# Nanobody variants against a RelE/StbE family toxin

The target is a RelE/StbE family addiction module toxin, or possibly one domain of it, and the binder is a 119-residue nanobody.

Target sequence: MLNAEYTKAFQRDIKRLKRKHVDFTELKNVIRLVLEDTDEAKETLRRRHRAHRLQGGEWERVVECHVGNAGDWLAVWIREDGTAWFLRTGTHEEIFGN

Starting nanobody: QLQLQESGPGLVKPSETLSLTCTVSGGSMSDPFYYWGWIRQPPGKGLEWIGHIFFGNAWNYEPSLENRVTISVDTSKNQFSLKLSSVTAADTAVYYCARYDLRSETIHRGQGTLVTVSS

Modelled complex:
Amino acid sequence: MLNAEYTKAFQRDIKRLKRKHVDFTELKNVIRLVLEDTDEAKETLRRRHRAHRLQGGEWERVVECHVGNAGDWLAVWIREDGTAWFLRTGTHEEIFGN
Amino acid sequence: QLQLQESGPGLVKPSETLSLTCTVSGGSMSDPFYYWGWIRQPPGKGLEWIGHIFFGNAWNYEPSLENRVTISVDTSKNQFSLKLSSVTAADTAVYYCARYDLRSETIHRGQGTLVTVSS
């Protein structure tokens, strides 16, 4: 089971989402699965949440997934030395821009 | 120690393209905890965020600039660049490159370079 770390940017994203009154059930499930770090949890992230590594060299250490039913809510994290760092969560525009 | 240094022409003619490069030393642009971007300050005005790069994607541009801005990265040279096309006198400003730390939300910026748009 990994240790959890949350960037200040992630915490600000959570505050923004709280003001929008979103249901956090699926995000809590994603976080739990990431921290479990079992083969079964990784498979659930891949199949249910479409988890995948980002493209491009060293950025392949970063994983993104879809929190809800559609591609309008993402979570982004990195695994580093027994720790999962949760970097951002929100829409594609909020995290990556466009 | 992290250093960001802007380089490029200080004078650009109207309708041409403003082009700047930021050279990063004392840190890696491949580090996933950082955004890298450009800020400007027109004379007598506040700071304006132009845009940033996350994981090699150039996006999140200031809406009024969106159609004129390109930000690109060369991680092998530890550099990123700004191109702003079709410039006018309104684009005269001090331009800064910057690093945003996702963990602490601190911003490290360069010394800045004045770019004047003038005939």

The site on the target combines a hydrophobic surface (Trp59, Val62, Ile78, Trp85, Leu87) with nearby Arg88, an N-terminal stretch from Thr7 to Arg12, and the C-terminal segment from Glu93 to Asn98. Numbering is sequential along each chain and follows no antibody scheme.

All structures and binding effects described here are computed, not measured. Each round mutates the baseline, the best design so far, and mutations are carried forward only where stated.

## Round 1: p.Leu102Phe and p.Arg103Lys

Upon p.Leu102Phe and p.Arg103Lys in CDR3, the complex is predicted to form less readily. In the baseline, Leu102 lies against target Thr7 and Ala9, Arg103 meets target Thr7 and Trp85, and both make main-chain hydrogen bonds to the N-terminal stretch. The variant cannot be placed reliably, and the effects of its mutations cannot be separated.

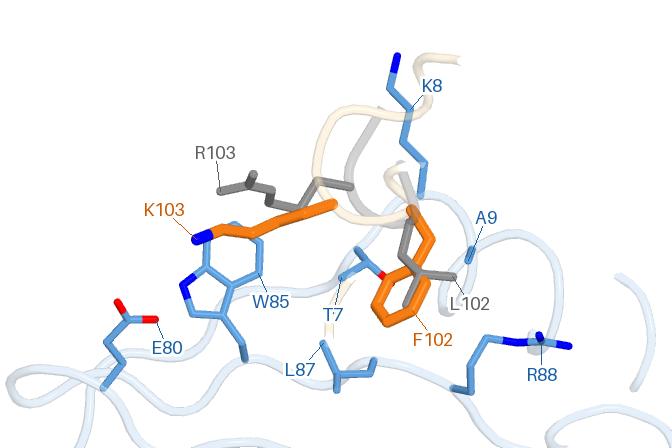
Mutations p.Leu102Phe and p.Arg103Lys are overlaid on the baseline pose near target Thr7, Lys8, Ala9 and Trp85, with old side chains gray, new ones orange and target residues blue. Dashes in these pictures mark polar contacts in a single prediction; the text follows the consensus of the predictions, so the two can differ.

## Round 2: p.Tyr35Arg

The p.Tyr35Arg variant's modelled grip on the target is looser than before. Tyr35, in CDR1, hydrogen-bonds to target Arg88 and the backbone of target Ile95. No dependable structure emerges, but an arginine here would plausibly bring like charges together.

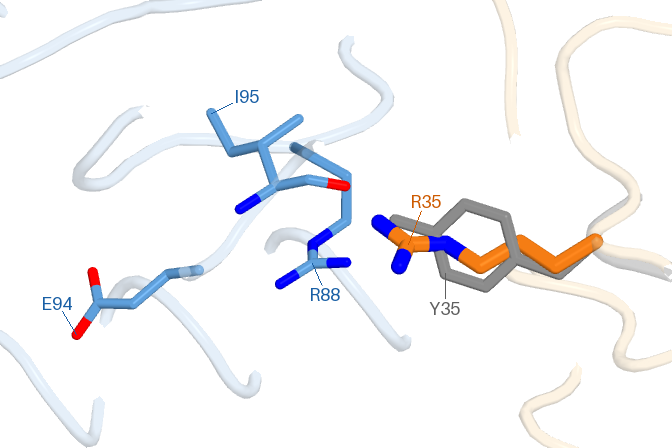
Mutation p.Tyr35Arg is overlaid on the baseline pose beside target Arg88, Glu94 and Ile95.

## Round 3: p.Trp59Thr and p.Leu102Ile

Relative to the baseline, p.Trp59Thr with p.Leu102Ile lowers predicted affinity. The binder's Trp59, in CDR2, rests on target Phe96 and Gly97 and hydrogen-bonds to the Phe96 backbone. Threonine is smaller, while isoleucine brings branching closer to the hydrogen-bonded CDR3 backbone. The variant's pose is uncertain, and either change could be responsible.

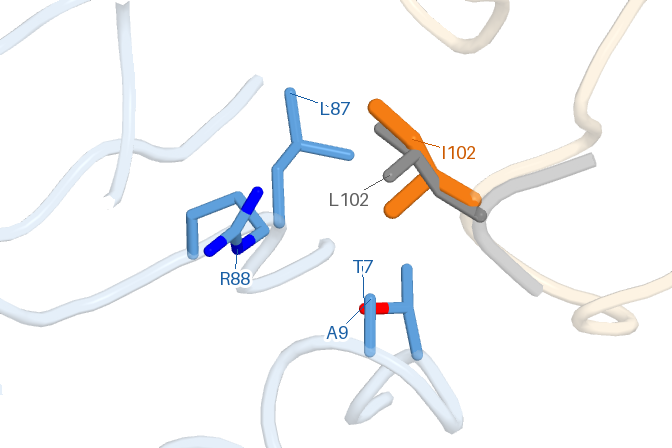
Mutation p.Leu102Ile is overlaid on the baseline pose near target Thr7, Ala9, Leu87 and Arg88.

## Round 4: p.Met29Trp and p.Leu102Phe

Together, p.Met29Trp and p.Leu102Phe are expected to make the nanobody bind worse. Met29, in CDR1, only grazes target Trp59, whereas Leu102 sits against target Thr7 and Ala9. Both replacements add bulk, so crowding is possible, although no reliable model demonstrates it.

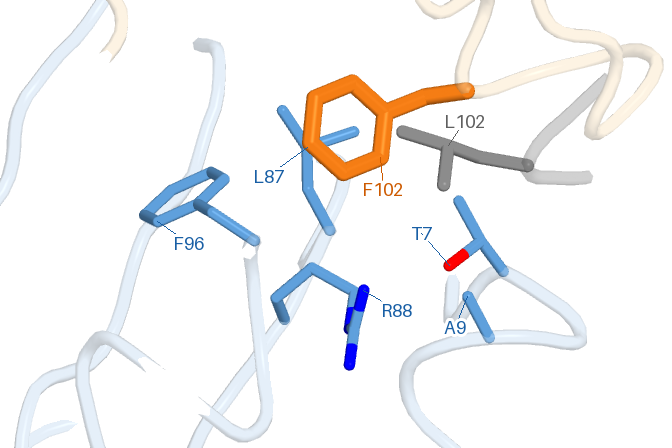
Mutation p.Leu102Phe is shown with target Thr7, Ala9, Leu87, Arg88 and Phe96.

## Round 5: p.Phe54Met and p.Glu105Phe

With p.Phe54Met and p.Glu105Phe, the complex is predicted to assemble less readily. The first removes a CDR2 ring that contacts target Ile95 and Phe96. The second removes the CDR3 carboxylate that forms a salt bridge with target Arg12. Either loss could matter, and the new geometry is unresolved.

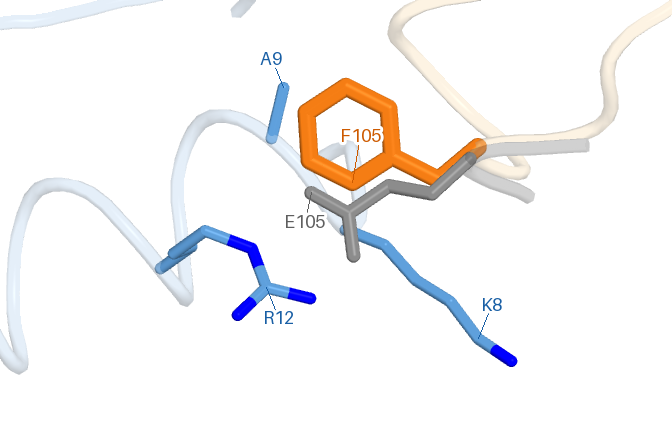
Mutation p.Glu105Phe is overlaid on the baseline pose beside target Lys8, Ala9 and Arg12.

## Round 6: p.Tyr35Ala

The p.Tyr35Ala variant's predicted hold on the target is looser. Its pose is uncertain, but a methyl group cannot reproduce tyrosine's hydrogen bonds to target Arg88 and Ile95. Taken with round 2, this suggests that the tyrosine itself contributes, beyond simply avoiding a positive charge.

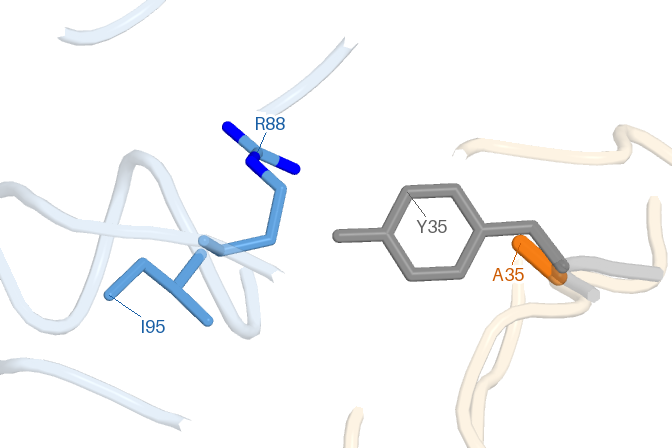
Mutation p.Tyr35Ala is overlaid on the baseline pose beside target Arg88 and Ile95.

## Round 7: p.Leu102Phe and p.Ser104Thr

Against the baseline, p.Leu102Phe with p.Ser104Thr lowers computed affinity. Ser104, in CDR3, makes only marginal contact with target Lys8, and the variant has no well-defined placement. Binder Phe102 also features in the setbacks of rounds 1 and 4, which implicates the ring without isolating it.

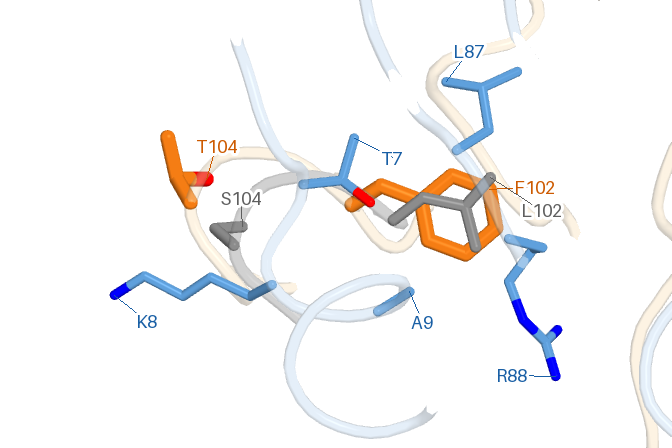
Mutations p.Leu102Phe and p.Ser104Thr are shown with target Thr7, Lys8 and Ala9.

## Round 8: p.Phe54Arg and p.Leu102Ser

Combining p.Phe54Arg and p.Leu102Ser is predicted to make the nanobody bind far worse. A charge replaces the ring facing target Ile95 and Phe96, and a small polar group replaces the leucine beside target Thr7 and Ala9. Lost hydrophobic packing in both loops is a reasonable inference, though no trustworthy structure confirms it.

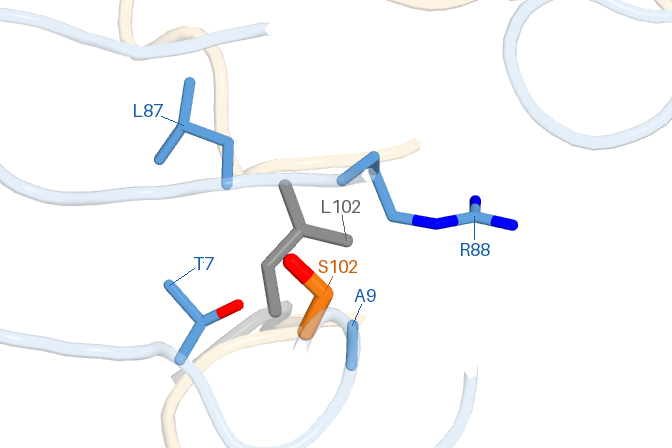
Mutation p.Leu102Ser is overlaid on the baseline pose near target Thr7, Ala9, Leu87 and Arg88.

## Round 9: p.Phe55Leu and p.Asn60Gln

Upon p.Phe55Leu and p.Asn60Gln in CDR2, the complex is predicted to form far more readily. Leu55 keeps the phenylalanine's contacts with target Leu54, Trp59 and Val62, adds target Phe96, and hydrogen-bonds through its backbone to target Trp59. Where Asn60 only brushes target Phe96 and Asn98, the longer Gln60 settles against Gly97. The binder's Trp59 also gains contact with target Asn98.

The loop appears to seat better, although neither mutation can be credited alone. Both enter the baseline.

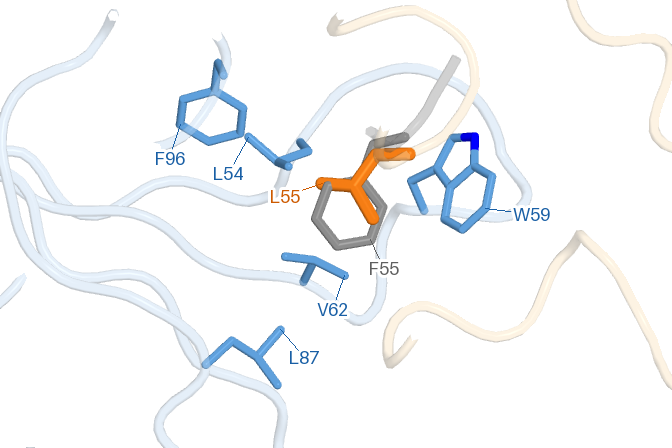
Mutation p.Phe55Leu is shown among target Leu54, Trp59, Val62, Leu87 and Phe96.

## Round 10: p.Leu55Ile and p.Gln60Asn

With p.Leu55Ile and p.Gln60Asn, the modelled grip is much looser. Beta-branched isoleucine may fit poorly against target Trp59 and Val62, and returning to the shorter asparagine may forfeit contact with target Gly97. Both explanations are tentative because the variant's pose is unsettled.

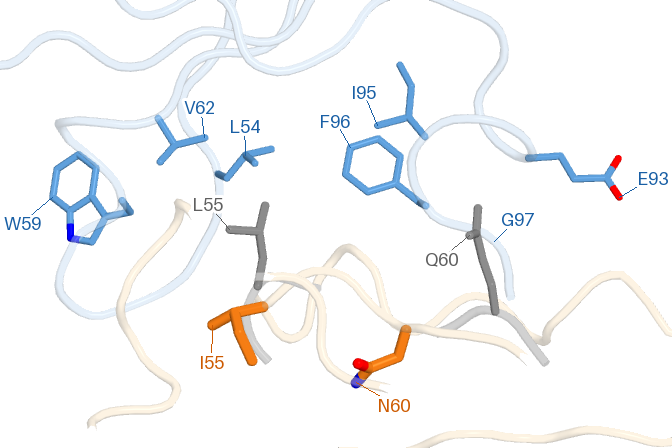
Mutations p.Leu55Ile and p.Gln60Asn are shown with target Trp59, Val62, Phe96 and Gly97.

## Round 11: p.Ser30Lys and p.Phe54Glu

Relative to the baseline, p.Ser30Lys with p.Phe54Glu sharply lowers predicted affinity. Ser30, in CDR1, adjoins target Glu58, where lysine could in principle pair favorably. A carboxylate against hydrophobic target Ile95 and Phe96 seems the likelier liability, but there is no reliable structure to check.

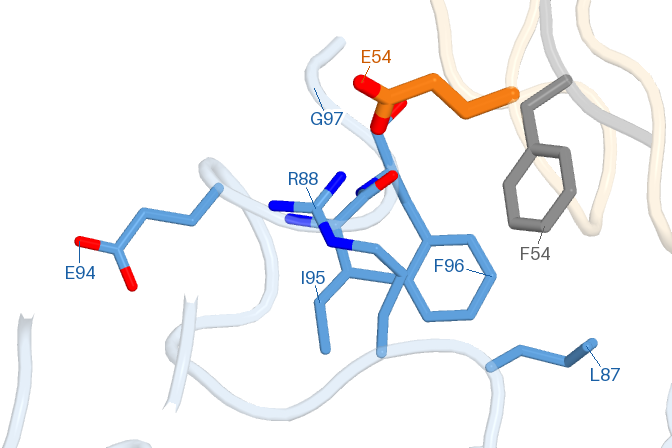
Mutation p.Phe54Glu is overlaid on the baseline pose near target Leu87, Arg88, Ile95 and Phe96.

## Round 12: p.Leu102Glu and p.Glu105Asp

Together, p.Leu102Glu and p.Glu105Asp are expected to make binding far worse. The nanobody adopts a different pose, with Glu102 forming a salt bridge to target Lys28 in place of leucine's contacts along Thr7 to Ala9. Asp105 has no consistent partner, so the link to target Arg12 disappears. The new ion pair apparently cannot compensate.

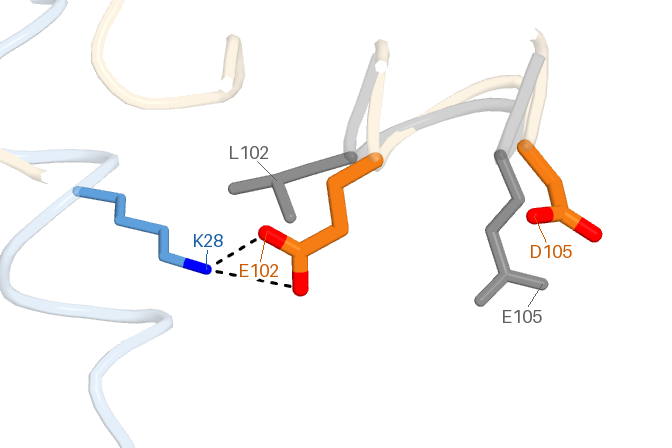
Mutations p.Leu102Glu and p.Glu105Asp are shown with target Lys28, the baseline binder overlaid on the new pose.

## Round 13: p.Phe54Ile

Upon p.Phe54Ile, the complex is predicted to form much less readily. Ile54 retains contact with target Phe96 but not Ile95. Binder Tyr35 also loses its hydrogen bond to target Ile95, while binder Leu55 and Trp59 lose target Val62 and Asn98, respectively. This isolated change suggests that hydrophobicity alone is insufficient at position 54 and that a broad ring matters.

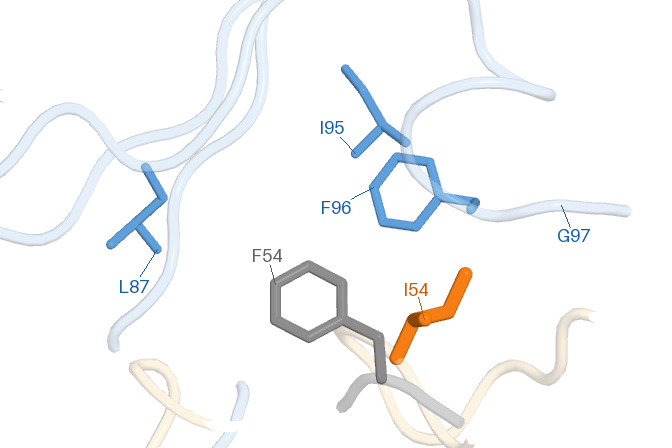
Mutation p.Phe54Ile is shown with target Leu87, Ile95, Phe96 and Gly97.

## Round 14: p.Trp59Thr and p.Ser104Thr

With p.Trp59Thr and p.Ser104Thr, the predicted grip is tighter than before. Binder Thr59 keeps the main-chain hydrogen bonds to target Phe96 and Asn98 but gives up packing against Asn98. Thr104, like serine, only skims target Lys8, and binder Ser30 loses contact with target Glu58. These contacts do not explain the gain.

Both mutations join the baseline. Their poorer showing in rounds 3 and 7 may reflect the accompanying changes at position 102, or the different baseline.

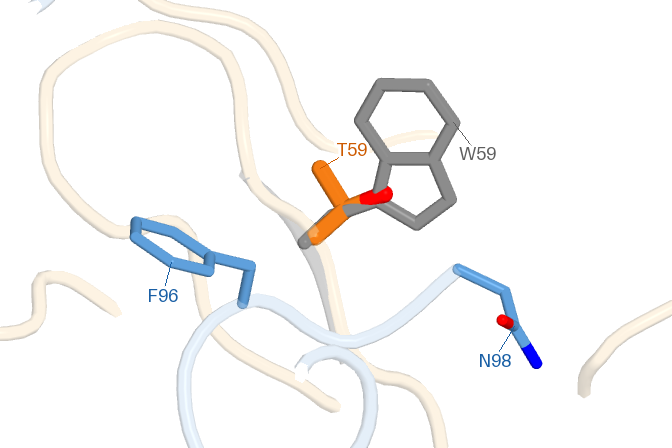
Mutation p.Trp59Thr is shown beside target Phe96 and Asn98.

## Round 15: p.Leu55Gly and p.Leu102Glu

Against the baseline, p.Leu55Gly with p.Leu102Glu greatly lowers computed affinity. Glycine removes the side chain lying on target Trp59 and Val62, and glutamate puts a charge where leucine meets target Thr7 and Ala9. The variant cannot be positioned with confidence, but both changes plausibly sacrifice nonpolar packing.

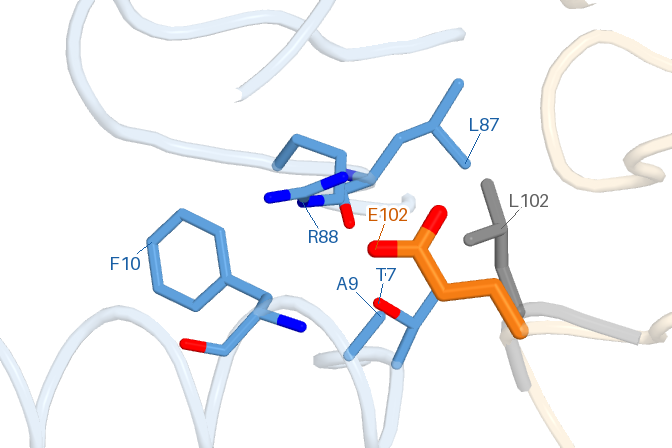
Mutation p.Leu102Glu is overlaid on the baseline pose near target Thr7, Ala9, Phe10 and Arg88.

## Round 16: p.Phe33Trp and p.Leu102Gln

Combining p.Phe33Trp and p.Leu102Gln is predicted to make the nanobody bind much worse. Phe33, in CDR1, nestles against target Ile78, Trp85 and Leu87. Tryptophan may be too large there, or glutamine too polar at position 102; the poorly defined complex leaves this open.

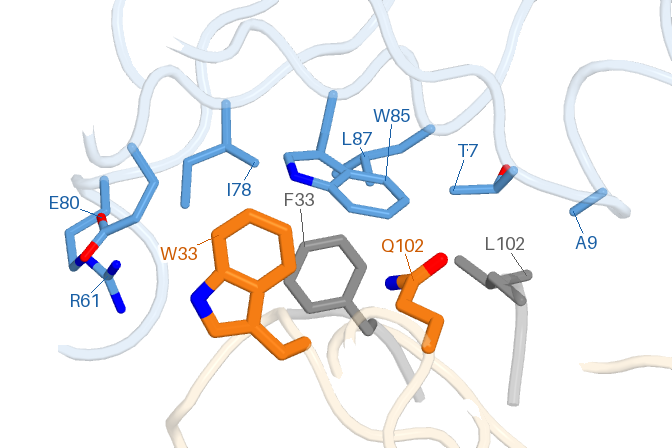
Mutations p.Phe33Trp and p.Leu102Gln are shown with target Thr7, Ala9, Ile78, Trp85 and Leu87.

## Round 17: p.Phe54Trp

Upon p.Phe54Trp, the complex is predicted to form more readily. In the current baseline, Phe54 rests only on target Phe96, whereas Trp54 spans Leu87, Arg88, Ile95 and Phe96. Binder Gln60 gains a hydrogen bond to the target Glu94 backbone, and binder Leu102 reaches target Arg88.

The wider aromatic surface appears to outweigh the loss of binder Tyr35's bond to target Ile95 and binder Glu105's contact with target Ala9. The mutation is carried forward.

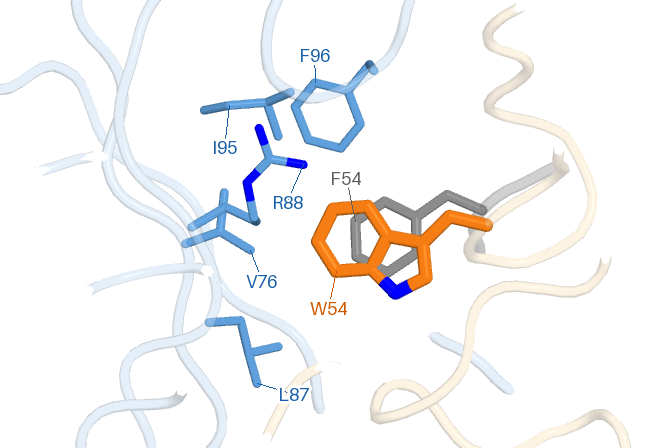
Mutation p.Phe54Trp is shown among target Val76, Leu87, Arg88, Ile95 and Phe96.

## Round 18: p.Trp54Ile and p.Thr59Met

With p.Trp54Ile and p.Thr59Met, the modelled hold is far looser. Ile54 keeps only target Phe96, and Met59 lacks threonine's main-chain bond to that residue. Binder Asn57 gains contact with target Trp59, but hydrogen bonds vanish from binder Leu55 to target Trp59 and from binder Gln60 to target Glu93 and Glu94. The result echoes round 13, although methionine may also contribute.

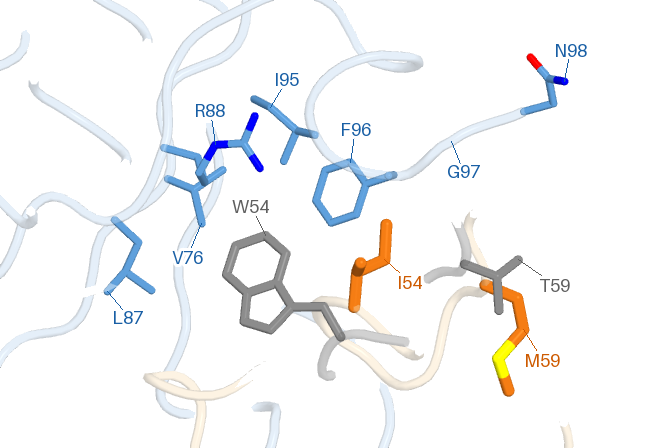
Mutations p.Trp54Ile and p.Thr59Met are shown with target Leu87, Arg88, Ile95, Phe96 and Gly97.

## Round 19: p.Asp31Ser and p.Phe33Arg

Relative to the baseline, p.Asp31Ser with p.Phe33Arg in CDR1 sharply lowers predicted affinity. Either residue at position 31 scarcely reaches target Trp59, while Arg33 holds none of phenylalanine's contacts with target Ile78, Trp85 and Leu87. Binder Pro32 picks up target Leu87, and binder Leu102 loses target Thr7. Removing the ring from this hydrophobic patch is the probable cause, though it is not tested alone.

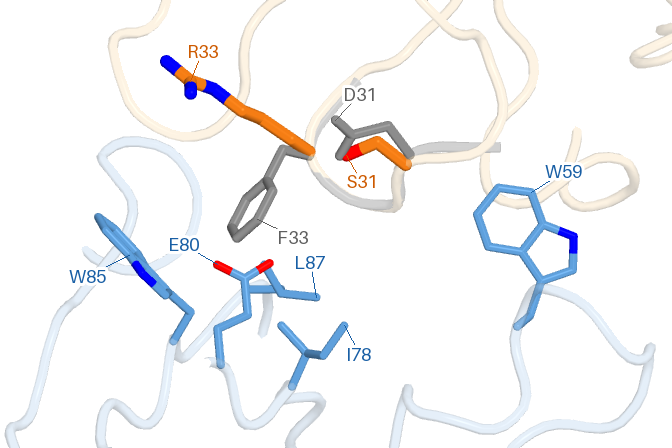
Mutations p.Asp31Ser and p.Phe33Arg are shown with target Trp59, Ile78, Trp85 and Leu87.

## Best design and predicted preferences

The best design comes from round 17 and carries p.Phe54Trp, p.Phe55Leu, p.Trp59Thr, p.Asn60Gln and p.Ser104Thr. It is predicted to bind far better than the starting nanobody, and its interface is modelled with confidence.

Final sequence: QLQLQESGPGLVKPSETLSLTCTVSGGSMSDPFYYWGWIRQPPGKGLEWIGHIWLGNATQYEPSLENRVTISVDTSKNQFSLKLSSVTAADTAVYYCARYDLRTETIHRGQGTLVTVSS

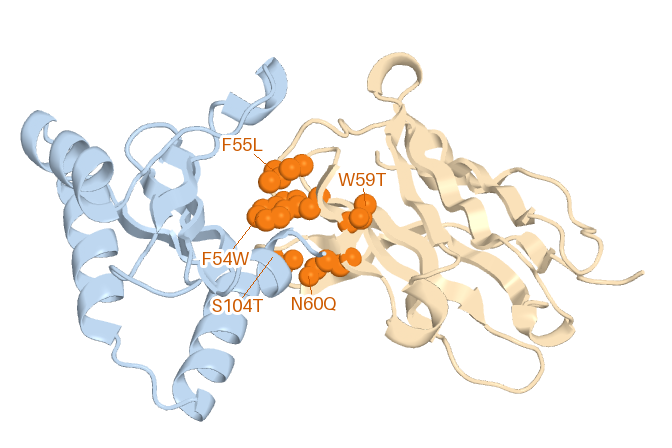
The whole final complex is shown with the target pale blue, the binder pale orange and side chains that differ from the start as orange spheres.

The predictions favor a binder with closely fitted hydrophobic side chains surrounded by hydrogen bonds. The clearest preferences are a large aromatic at position 54, with tryptophan ahead of phenylalanine, and tyrosine at 35 facing target Arg88.

Paired mutations give less direct support for phenylalanine at 33 against target Ile78, Trp85 and Leu87, leucine at 55 against target Trp59, and leucine at 102 beside target Thr7 and Ala9. Around these, binder Thr59 and Gln60 bond to the target's C-terminal backbone, binder Leu102 and Arg103 bond to its N-terminal backbone, and binder Glu105 pairs with target Arg12.

The predictions disfavor isoleucine at binder position 54 and arginine or alanine at 35. With the caution that paired changes require, they also argue against charge at 33, 54 or 102, and against exchanging the leucine at 55 or 102, even for isoleucine.